Reading a nanobody interface on a Cytophagales cell division protein

The target is a protein involved in cell division, from Cytophagales, and the sequence may represent just one domain of it.

Target sequence: MMEKQEVLQLHERLNERFFGASGLRDERALEAALARPLASFGGDELYPGPLEKAAALAESLTKNHPFVEGNMRTAYVLMRLQLLEAGLDLSAGEEERQQLMLALATSRMHYSQLLAWLQQHTKRAP

Starting binder, a nanobody: QVQLVESGGGLVQPGRSLRLSCAASGYTSGFALWAWYRQAPGKQRELVASIVGDRYTFYADSVKGRFTISRDNGKNTVYLQMNSLKPEDTAVYYCNVDFSDYWGQGTQVTVSS

In silico complex, binder last:
């Protein structure tokens, strides 16, 4: 899992191509989003598997809106990187990935829908 | 659109080293993530290493401790230093940026006695 400073660096690089309205709108919102995949209740992880963690991370970044701009794009790249770190990758084609990014940006996909989507569109990384 | 050009491959004996380079051209913006993948004949393309920013790196278990990913500040170039090469490292190596769908031709690495 990337730490906050590394996420900030990633966000800045991604935003350079879109006229650079980079920067943190709400630092606590970012910290909460990065903490969510590691959350537990009563000693049990709320997000025990890599797909659950990736879905929680992506939803929280888009929902909490921690950056001035580029929240969805940062969420998408971090989600994919977290999957790769667990030995997984997306199996979806370009159109399906673009539809996912749009759904995240427009809040049409919540955690359970995103988890179901990942379950159908993820495979062992080659 | 980005164009990726991999270079530095070759035929080497086991235990030797190679350094791969990948240049992104036709576009000058920074990229957030660089990755190296490889594909052996009859196998699926697999992640080898990735780097985010300057220092956040990931390595596949099969190359950890032997390969090092790095990038050149001020250039759109990423490198893969491959030490202690094994026959199992034989593959076409490809770079990628930001999980894009654009791929170059790759560079062939062959490790054989």
């Amino acid at each position: 899992m990337m730490e906050k400073q590394e996420v900030l660096q990633l966000h800045e690089r991604l935003n350079e191509r879109f006229f650079g309205a980079s920067g943190l709108r709400d630092e606590r919102a970012l910290e909460a989003a990065l903490a969510r995949p590691l959350a537990s209740f009563g000693g049990d992880e709320l997000y025990p598997g890599p797909l659950e963690k990736a879905a929680a991370l992506a939803e929280s970044l888009t929902k909490n809106h921690p950056f001035v701009e580029g929240n969805m794009r940062t969420a998408y790249v971090l989600m994919r990187l977290q999957l790769l770190e667990a030995g997984l990758d997306l199996s979806a084609g370009e159109e399906e990935r673009q539809q996912l990014m749009l759904a995240l940006a427009t809040s049409r996909m919540h955690y359970s829908q995103l988890l179901a989507w990942l379950q159908q569109h993820t495979k062992r990384a080659p | 659109q980005v164009q990726l050009v991999e270079s530095g491959g070759g035929l080497v004996q086991p235990g030797r080293s190679l350094r791969l380079s990948c240049a992104a051209s036709g576009y000058t913006s920074g990229f957030a993530l660089w990755a190296w993948y490889r594909q052996a004949p009859g196998k699926q393309r697999e992640l080898v290493a990735s780097i985010v920013g300057d220092r956040y790196t990931f390595y596949a278990d099969s190359v950890k401790g032997r390969f090092t990913i790095s990038r050149d500040n001020g250039k759109n170039t990423v490198y893969l230093q491959m030490n202690s090469l094994k026959p199992e490292d034989t593959a076409v190596y490809y770079c990628n940026v930001d999980f894009s769908d654009y791929w170059g031709q790759g560079t062939q690495v062959t490790v054989s006695s």

The site is mostly helical. It combines the target's hydrophobic Leu10, Leu14, Val77, Leu81 and Leu84 with charged residues such as Glu6, Arg13, Arg17 and Glu85. Numbering is sequential along each chain, with no antibody scheme applied. All structures here are predicted, and all effects on binding are computed from them, not measured. Each trial makes replacements in the binder and is compared with the current lead, initially the starting design.

Problem 1. Would Ser50 to Asn, in CDR2, change predicted binding?

Solution. Yes, it is predicted to be stronger. Serine only grazes target Leu81, whereas the longer asparagine donates a hydrogen bond to target Glu85. Binder Asp54 also gains hydrogen bonds to target Gln9, so the benefit may spread along the loop. Asn50 joins the current lead.

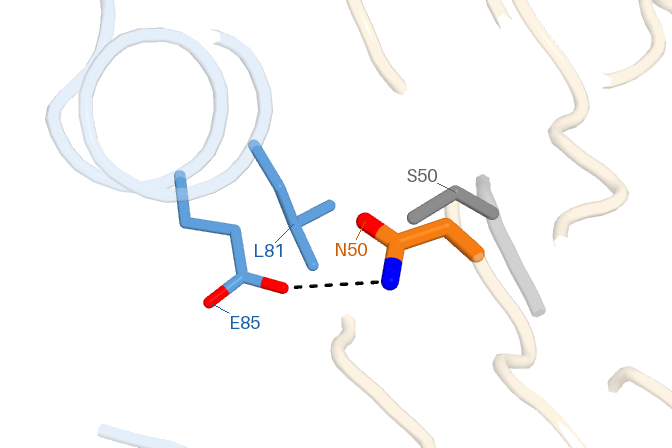
Ser50 to Asn near target Leu81 and Glu85, with the old side chain gray, the new one orange and target residues blue. Only one of the repeated predictions is pictured each time, with dashes for its possible hydrogen bonds; the discussion ignores those that don't recur across predictions.

Problem 2. Does the variant with Phe31 to Pro in CDR1 and Asp98 to Thr in CDR3 bind more tightly in the model?

Solution. Yes, modelled binding is tighter. Phe31 lies against target Arg17 and Asp98 forms a salt bridge with it, and both contacts go. Proline just brushes target Arg13, threonine meets target Val77, and binder Ser29 gains hydrogen bonds to target Arg13 and Glu16. Proline may stiffen CDR1 in a useful shape, but this trial cannot divide the credit. Both replacements are carried forward.

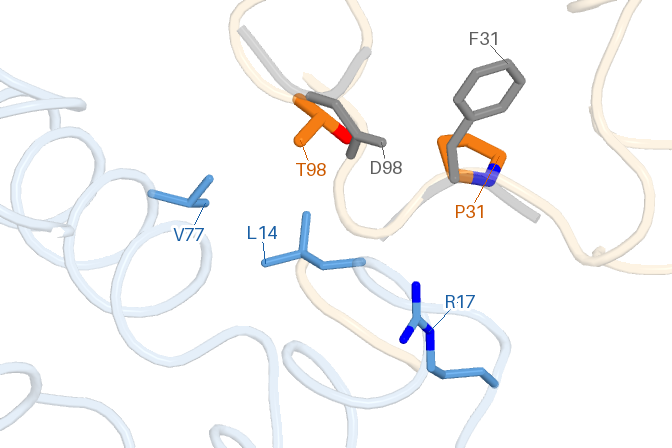
Phe31 to Pro and Asp98 to Thr, with target Leu14, Arg17 and Val77.

Problem 3. Tighter or looser predicted binding after Tyr56 to Ser in CDR2 and Phe99 to Leu in CDR3?

Solution. Much looser, by prediction. Tyr56 covers target Met1, Met2, Glu6 and Glu85 and hydrogen-bonds to Glu85, while serine holds no lasting contact. Leu99 keeps target Arg80 and Leu84 but loses Val77 and Leu81. A new salt bridge from binder Arg55 to target Glu6 does not compensate. Either smaller side chain could be responsible, and neither is kept.

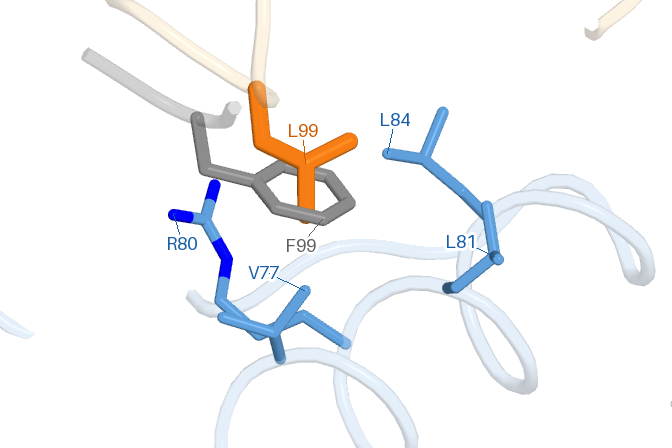
Phe99 to Leu, with target Val77, Arg80, Leu81 and Leu84.

Problem 4. Would Thr28 to Ile, in CDR1, tighten or loosen the modelled grip?

Solution. It is expected to loosen it greatly, and the binder can no longer be placed reliably. Threonine has only marginal contact with target Glu16, so the contacts do not explain so large an effect. Thr28 stays.

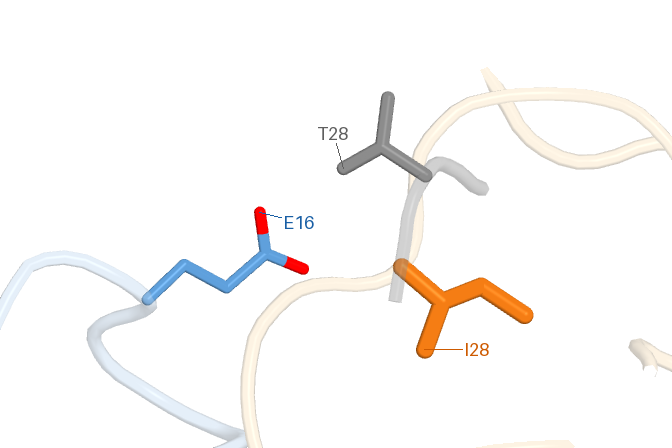
Thr28 to Ile near target Glu16, with the variant laid onto the earlier design's pose.

Problem 5. Which way does predicted affinity move with Ala32 to Ile in CDR1 and Phe58 to Tyr in CDR2?

Solution. Sharply downward, with no dependable model of the complex. In the current lead, Ala32 rests against target Arg13 and Leu14, and Phe58 against target Glu85. Isoleucine may crowd the helix, though the added hydroxyl at 58 could also matter. Both are dropped.

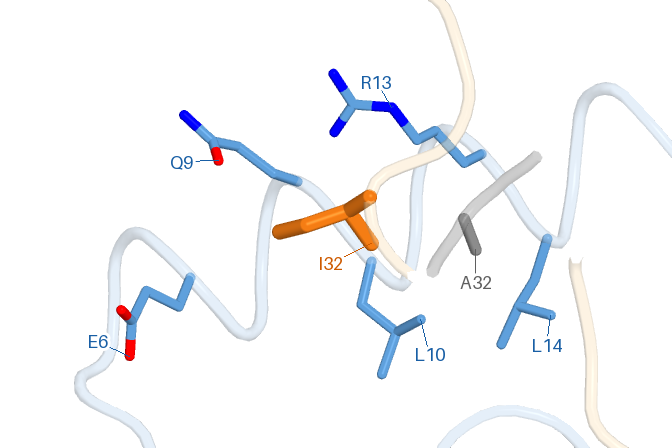
Ala32 to Ile, with target Glu6, Gln9, Leu10, Arg13 and Leu14.

Problem 6. Would reverting Pro31 to Phe alter predicted binding?

Solution. Yes, it is predicted to be far weaker, and the pose becomes uncertain. This isolates half of trial 2: with Thr98 present, proline matters. Since it scarcely reaches target Arg13, its value probably lies in shaping the loop. Pro31 remains.

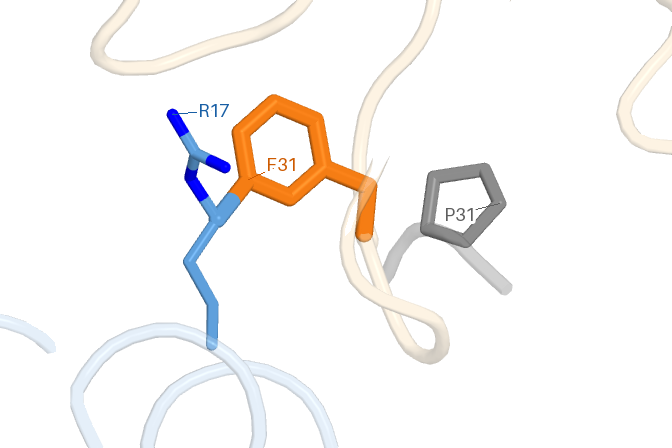
Pro31 to Phe, with target Arg17.

Problem 7. Is the Val52 to Ile variant, changed in CDR2, expected to bind more tightly?

Solution. No, computed binding is much weaker. Both side chains nestle against target Met2, Leu10 and Leu81, but binder Asp54 loses its salt bridge to target Arg13. The extra carbon may nudge the loop out of position, although the contacts only partly explain the loss. Valine is retained.

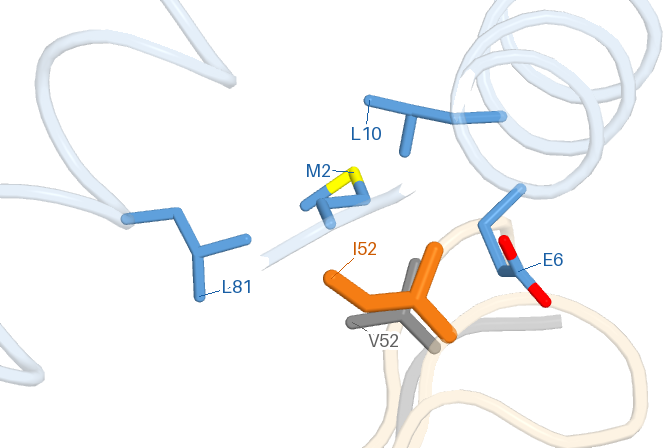
Val52 to Ile, with target Met2, Glu6, Leu10 and Leu81.

Problem 8. Tighter or looser modelled binding after Ala32 to Trp?

Solution. Far looser in the model, which finds no convincing arrangement. A large indole ring probably cannot fit where alanine's methyl group meets target Arg13 and Leu14. The current lead stands.

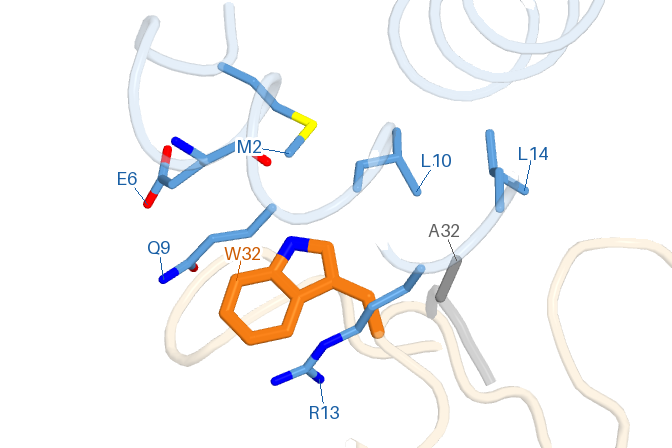
Ala32 to Trp, with target Met2, Glu6, Gln9, Leu10, Arg13 and Leu14.

Problem 9. Would Gly53 to Leu with Asp54 to Thr, both in CDR2, tighten or loosen the predicted grip?

Solution. They are predicted to loosen it. Leucine leans on target Gln9, which glycine only skims. Threonine, however, loses aspartate's hydrogen bonds to Gln9 and its salt bridge to target Arg13, and binder Tyr56 switches its hydrogen bond from target Glu85 to Glu6. Trading this polar network for some packing seems costly, though neither replacement is isolated. Neither is adopted.

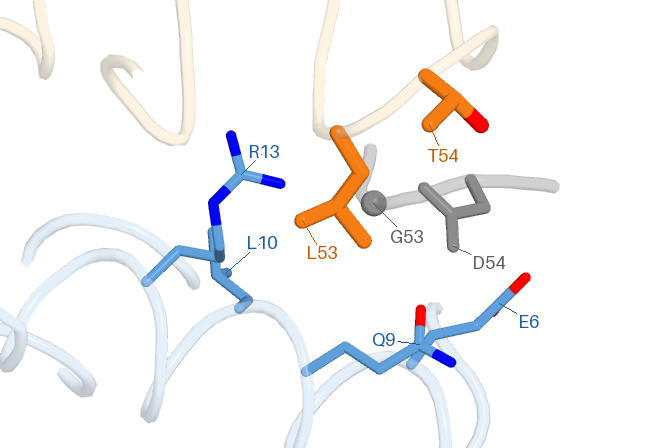
Gly53 to Leu and Asp54 to Thr, with target Glu6, Gln9, Leu10 and Arg13.

Problem 10. Where does computed affinity go with Gly53 to Ile and Tyr56 to Phe?

Solution. Steeply down, and no trustworthy pose emerges. Isoleucine adds branched bulk near target Gln9 and Arg13, while phenylalanine lacks the hydroxyl that bonds to target Glu85. Either could do the damage, and both are set aside.

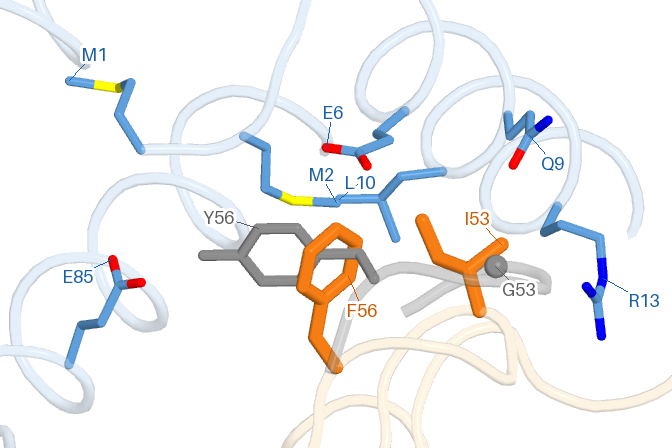
Gly53 to Ile and Tyr56 to Phe, with target residues including Glu6, Gln9, Arg13 and Glu85.

Problem 11. Would Tyr56 to Leu make any difference to modelled binding?

Solution. Yes, the model has it binding much more weakly. Leucine keeps target Met2 but loses Met1, Glu6 and Glu85, and new hydrogen bonds from binder Thr28 to target Glu16 do not make up for that. A shorter, purely hydrophobic side chain seems ill suited to this acidic patch. Tyr56 stays.

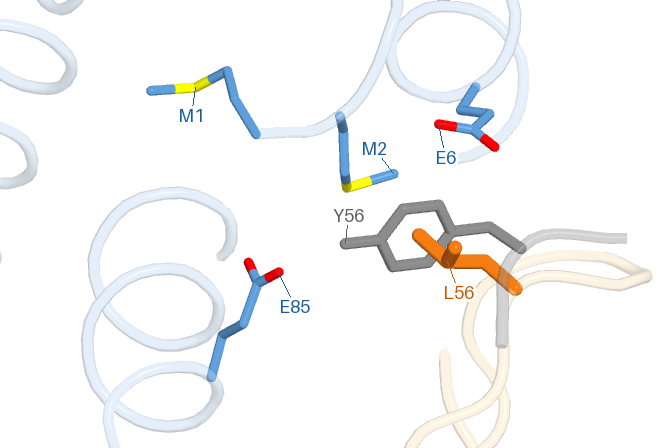
Tyr56 to Leu, with target Met1, Met2, Glu6 and Glu85.

Problem 12. Does the Thr98 to Arg variant have tighter predicted binding?

Solution. No, it is predicted to bind far more weakly, with its placement in doubt. Threonine sits against target Val77. A long, positively charged side chain may suit neither that hydrophobic spot nor the target's nearby arginines. Thr98 is kept.

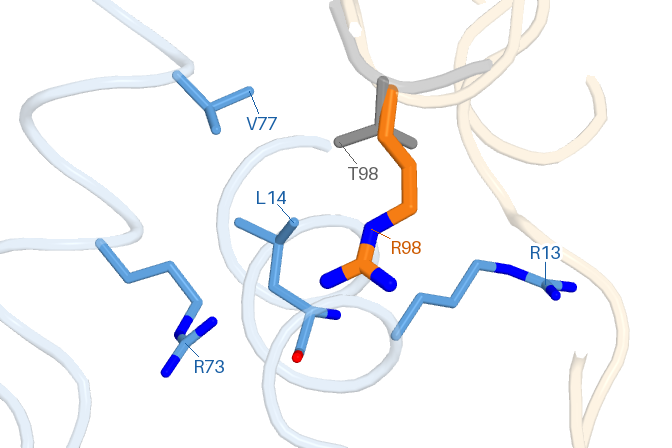
Thr98 to Arg, laid onto the earlier design's pose, with target Arg13, Leu14, Arg73 and Val77.

Problem 13. Tighter or looser computed binding after Leu33 to Ile in CDR1 and Phe99 to Tyr?

Solution. Much looser, as computed, and the pose is unreliable. Leu33 has no consistent target contact in the current lead, whereas Phe99 lies among target Val77, Arg80, Leu81 and Leu84. Burying a hydroxyl there could be costly, but isoleucine might also disturb the binder's own packing. Neither goes forward.

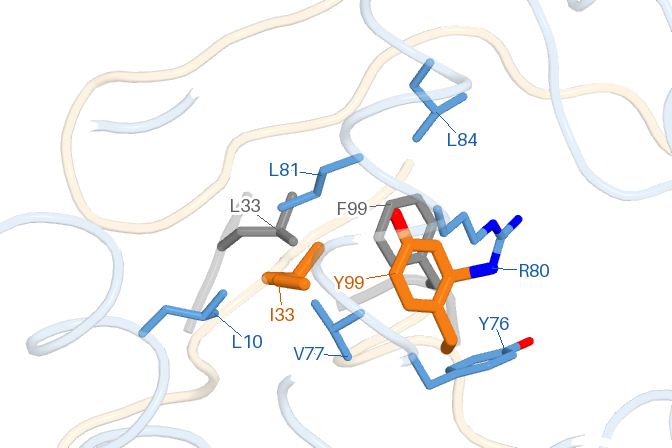
Leu33 to Ile and Phe99 to Tyr, with target residues including Val77, Arg80, Leu81 and Leu84.

Problem 14. Would Ala32 to Gly tighten or loosen the expected grip?

Solution. It is expected to loosen it severely, leaving no well-defined complex. Glycine removes the methyl group that meets target Arg13 and Leu14, and makes the backbone more flexible. Together with the tryptophan result, this suggests a space that needs filling, but only by something small. Ala32 remains.

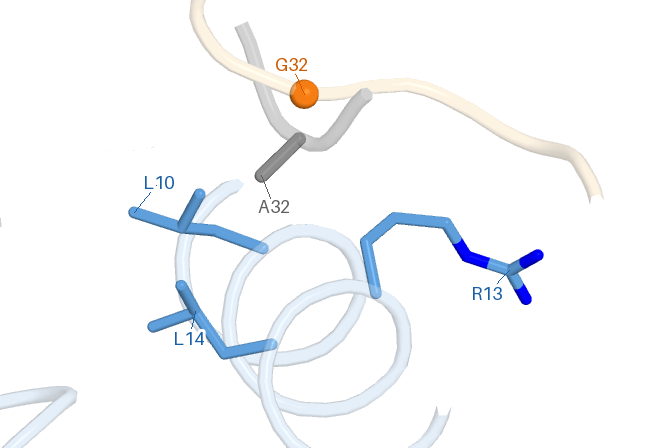
Ala32 to Gly, with target Leu10, Arg13 and Leu14.

Problem 15. In which direction does predicted affinity move with Tyr56 to Arg?

Solution. Nowhere much; the prediction is about level. Arginine keeps contact with target Met2 and Glu6 and forms salt bridges to Glu6 and Glu85, apparently offsetting the loss of the ring and its hydroxyl. Unlike leucine, both residues offer length and a polar tip. With no clear gain, the current lead keeps tyrosine.

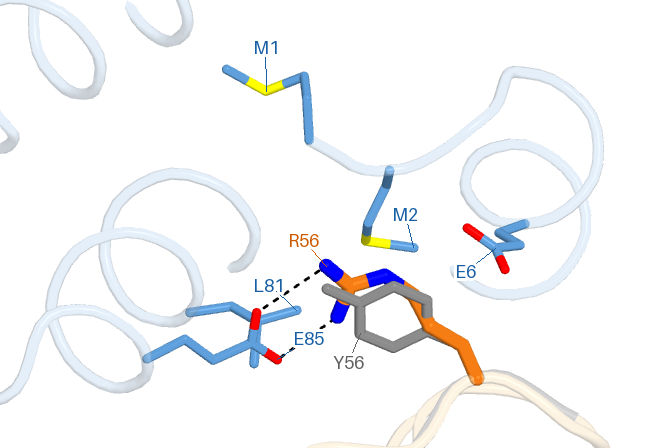
Tyr56 to Arg, with target Met1, Met2, Glu6, Leu81 and Glu85.

Problem 16. Would Asn50 to Ser with Tyr56 to Phe change computed binding?

Solution. Yes, it is computed to be far weaker. Serine has no stable target contact. Phenylalanine still lies against target Met2, Glu6 and Glu85, but neither position now hydrogen-bonds to Glu85. That shared loss is a plausible cause, though the cost of each part is unknown. Both are discarded.

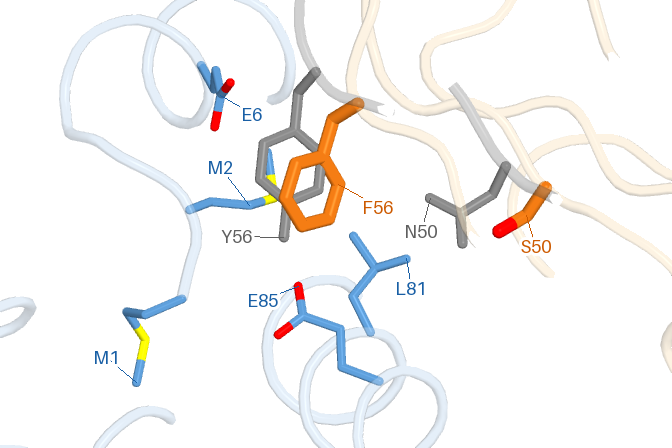
Asn50 to Ser and Tyr56 to Phe, with target Met1, Met2, Glu6, Leu81 and Glu85.

Problem 17. Is the Gly53 to Trp variant predicted to bind more tightly?

Solution. No, predicted binding is much weaker, and the model cannot settle on a pose. Glycine passes close to target Gln9 and Arg13. Tryptophan may be too bulky there, or the loop may need glycine's backbone freedom. Gly53 is retained.

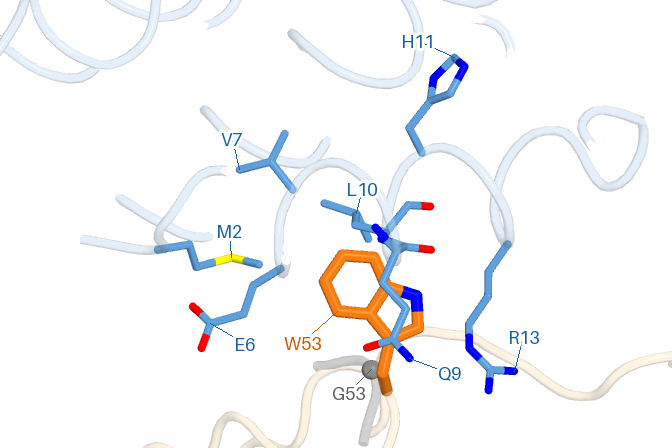
Gly53 to Trp, laid onto the earlier design's pose, with target residues including Gln9, Leu10 and Arg13.

Problem 18. Tighter or looser predicted binding after Asn50 to Phe?

Solution. Tighter, by prediction. Asparagine's hydrogen bond to target Glu85 gives way to a ring spread across target Leu81, Leu84 and Glu85. Binder Tyr56 keeps its own bond to Glu85 and adds one to the backbone of target Met1. The progression from serine through asparagine to phenylalanine suggests that this position rewards reaching the helix, and that covering its leucines is worth more than the lost bond. Phe50 enters the current lead.

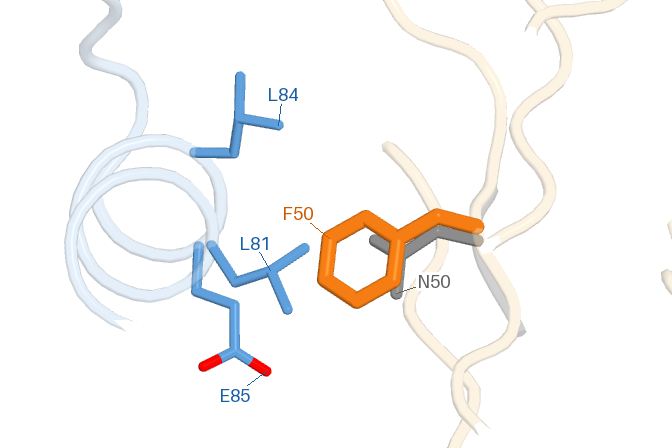
Asn50 to Phe, with target Leu81, Leu84 and Glu85.

Problem 19. Would Thr28 to Ile with Thr98 to Tyr tighten or loosen the modelled grip?

Solution. They loosen it greatly in the model. Isoleucine gains contact with target Glu16. Tyrosine lies against target Leu10 and Leu14, where threonine only brushes Leu14 and Val77. Meanwhile binder Ala32 loses Leu14 and binder Val52 loses Leu10, so the new bulk may displace existing packing. Ile28 already fared badly alone in an earlier lead, so tyrosine cannot be singled out. Neither is kept.

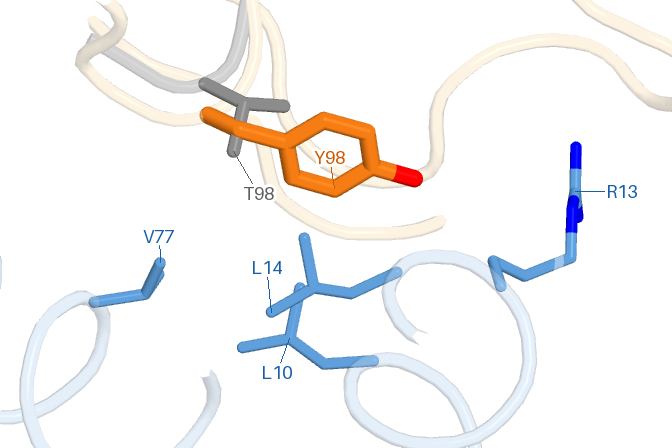
Thr98 to Tyr, with target Leu10, Arg13, Leu14 and Val77.

The best design overall comes from trial 18 and carries Phe31 to Pro, Ser50 to Phe and Asp98 to Thr. It is predicted to bind far better than the start, with a confidently modelled interface.

Final binder: QVQLVESGGGLVQPGRSLRLSCAASGYTSGPALWAWYRQAPGKQRELVAFIVGDRYTFYADSVKGRFTISRDNGKNTVYLQMNSLKPEDTAVYYCNVTFSDYWGQGTQVTVSS

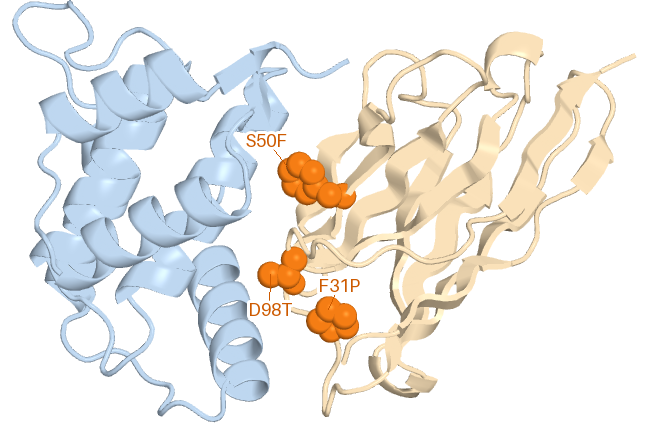
The whole final complex, with the target pale blue, the binder pale orange and side chains that differ from the start as orange spheres.

For this target, the predictions favor hydrophobic cover over the leucines, with polar partners around the edge. Binder Phe50 and Phe99 cover target Leu81 and Leu84, although position 99 is never varied alone. Val52 fits against target Met2, Leu10 and Leu81, and Ala32 against Arg13 and Leu14, both with apparently little freedom in size. Position 56 favors a long hydrogen-bond donor, tyrosine or arginine, reaching target Glu85. Asp54 pairs with target Gln9 and Arg13, and Pro31 probably shapes CDR1, where Ser29 bonds to target Arg13 and Glu16.

The predictions argue against tryptophan or glycine at binder position 32, isoleucine at 28 or 52, bulk at 53, a side chain without a polar tip at 56, and arginine in place of Thr98. They favor adding contact only where it leaves the existing fit intact.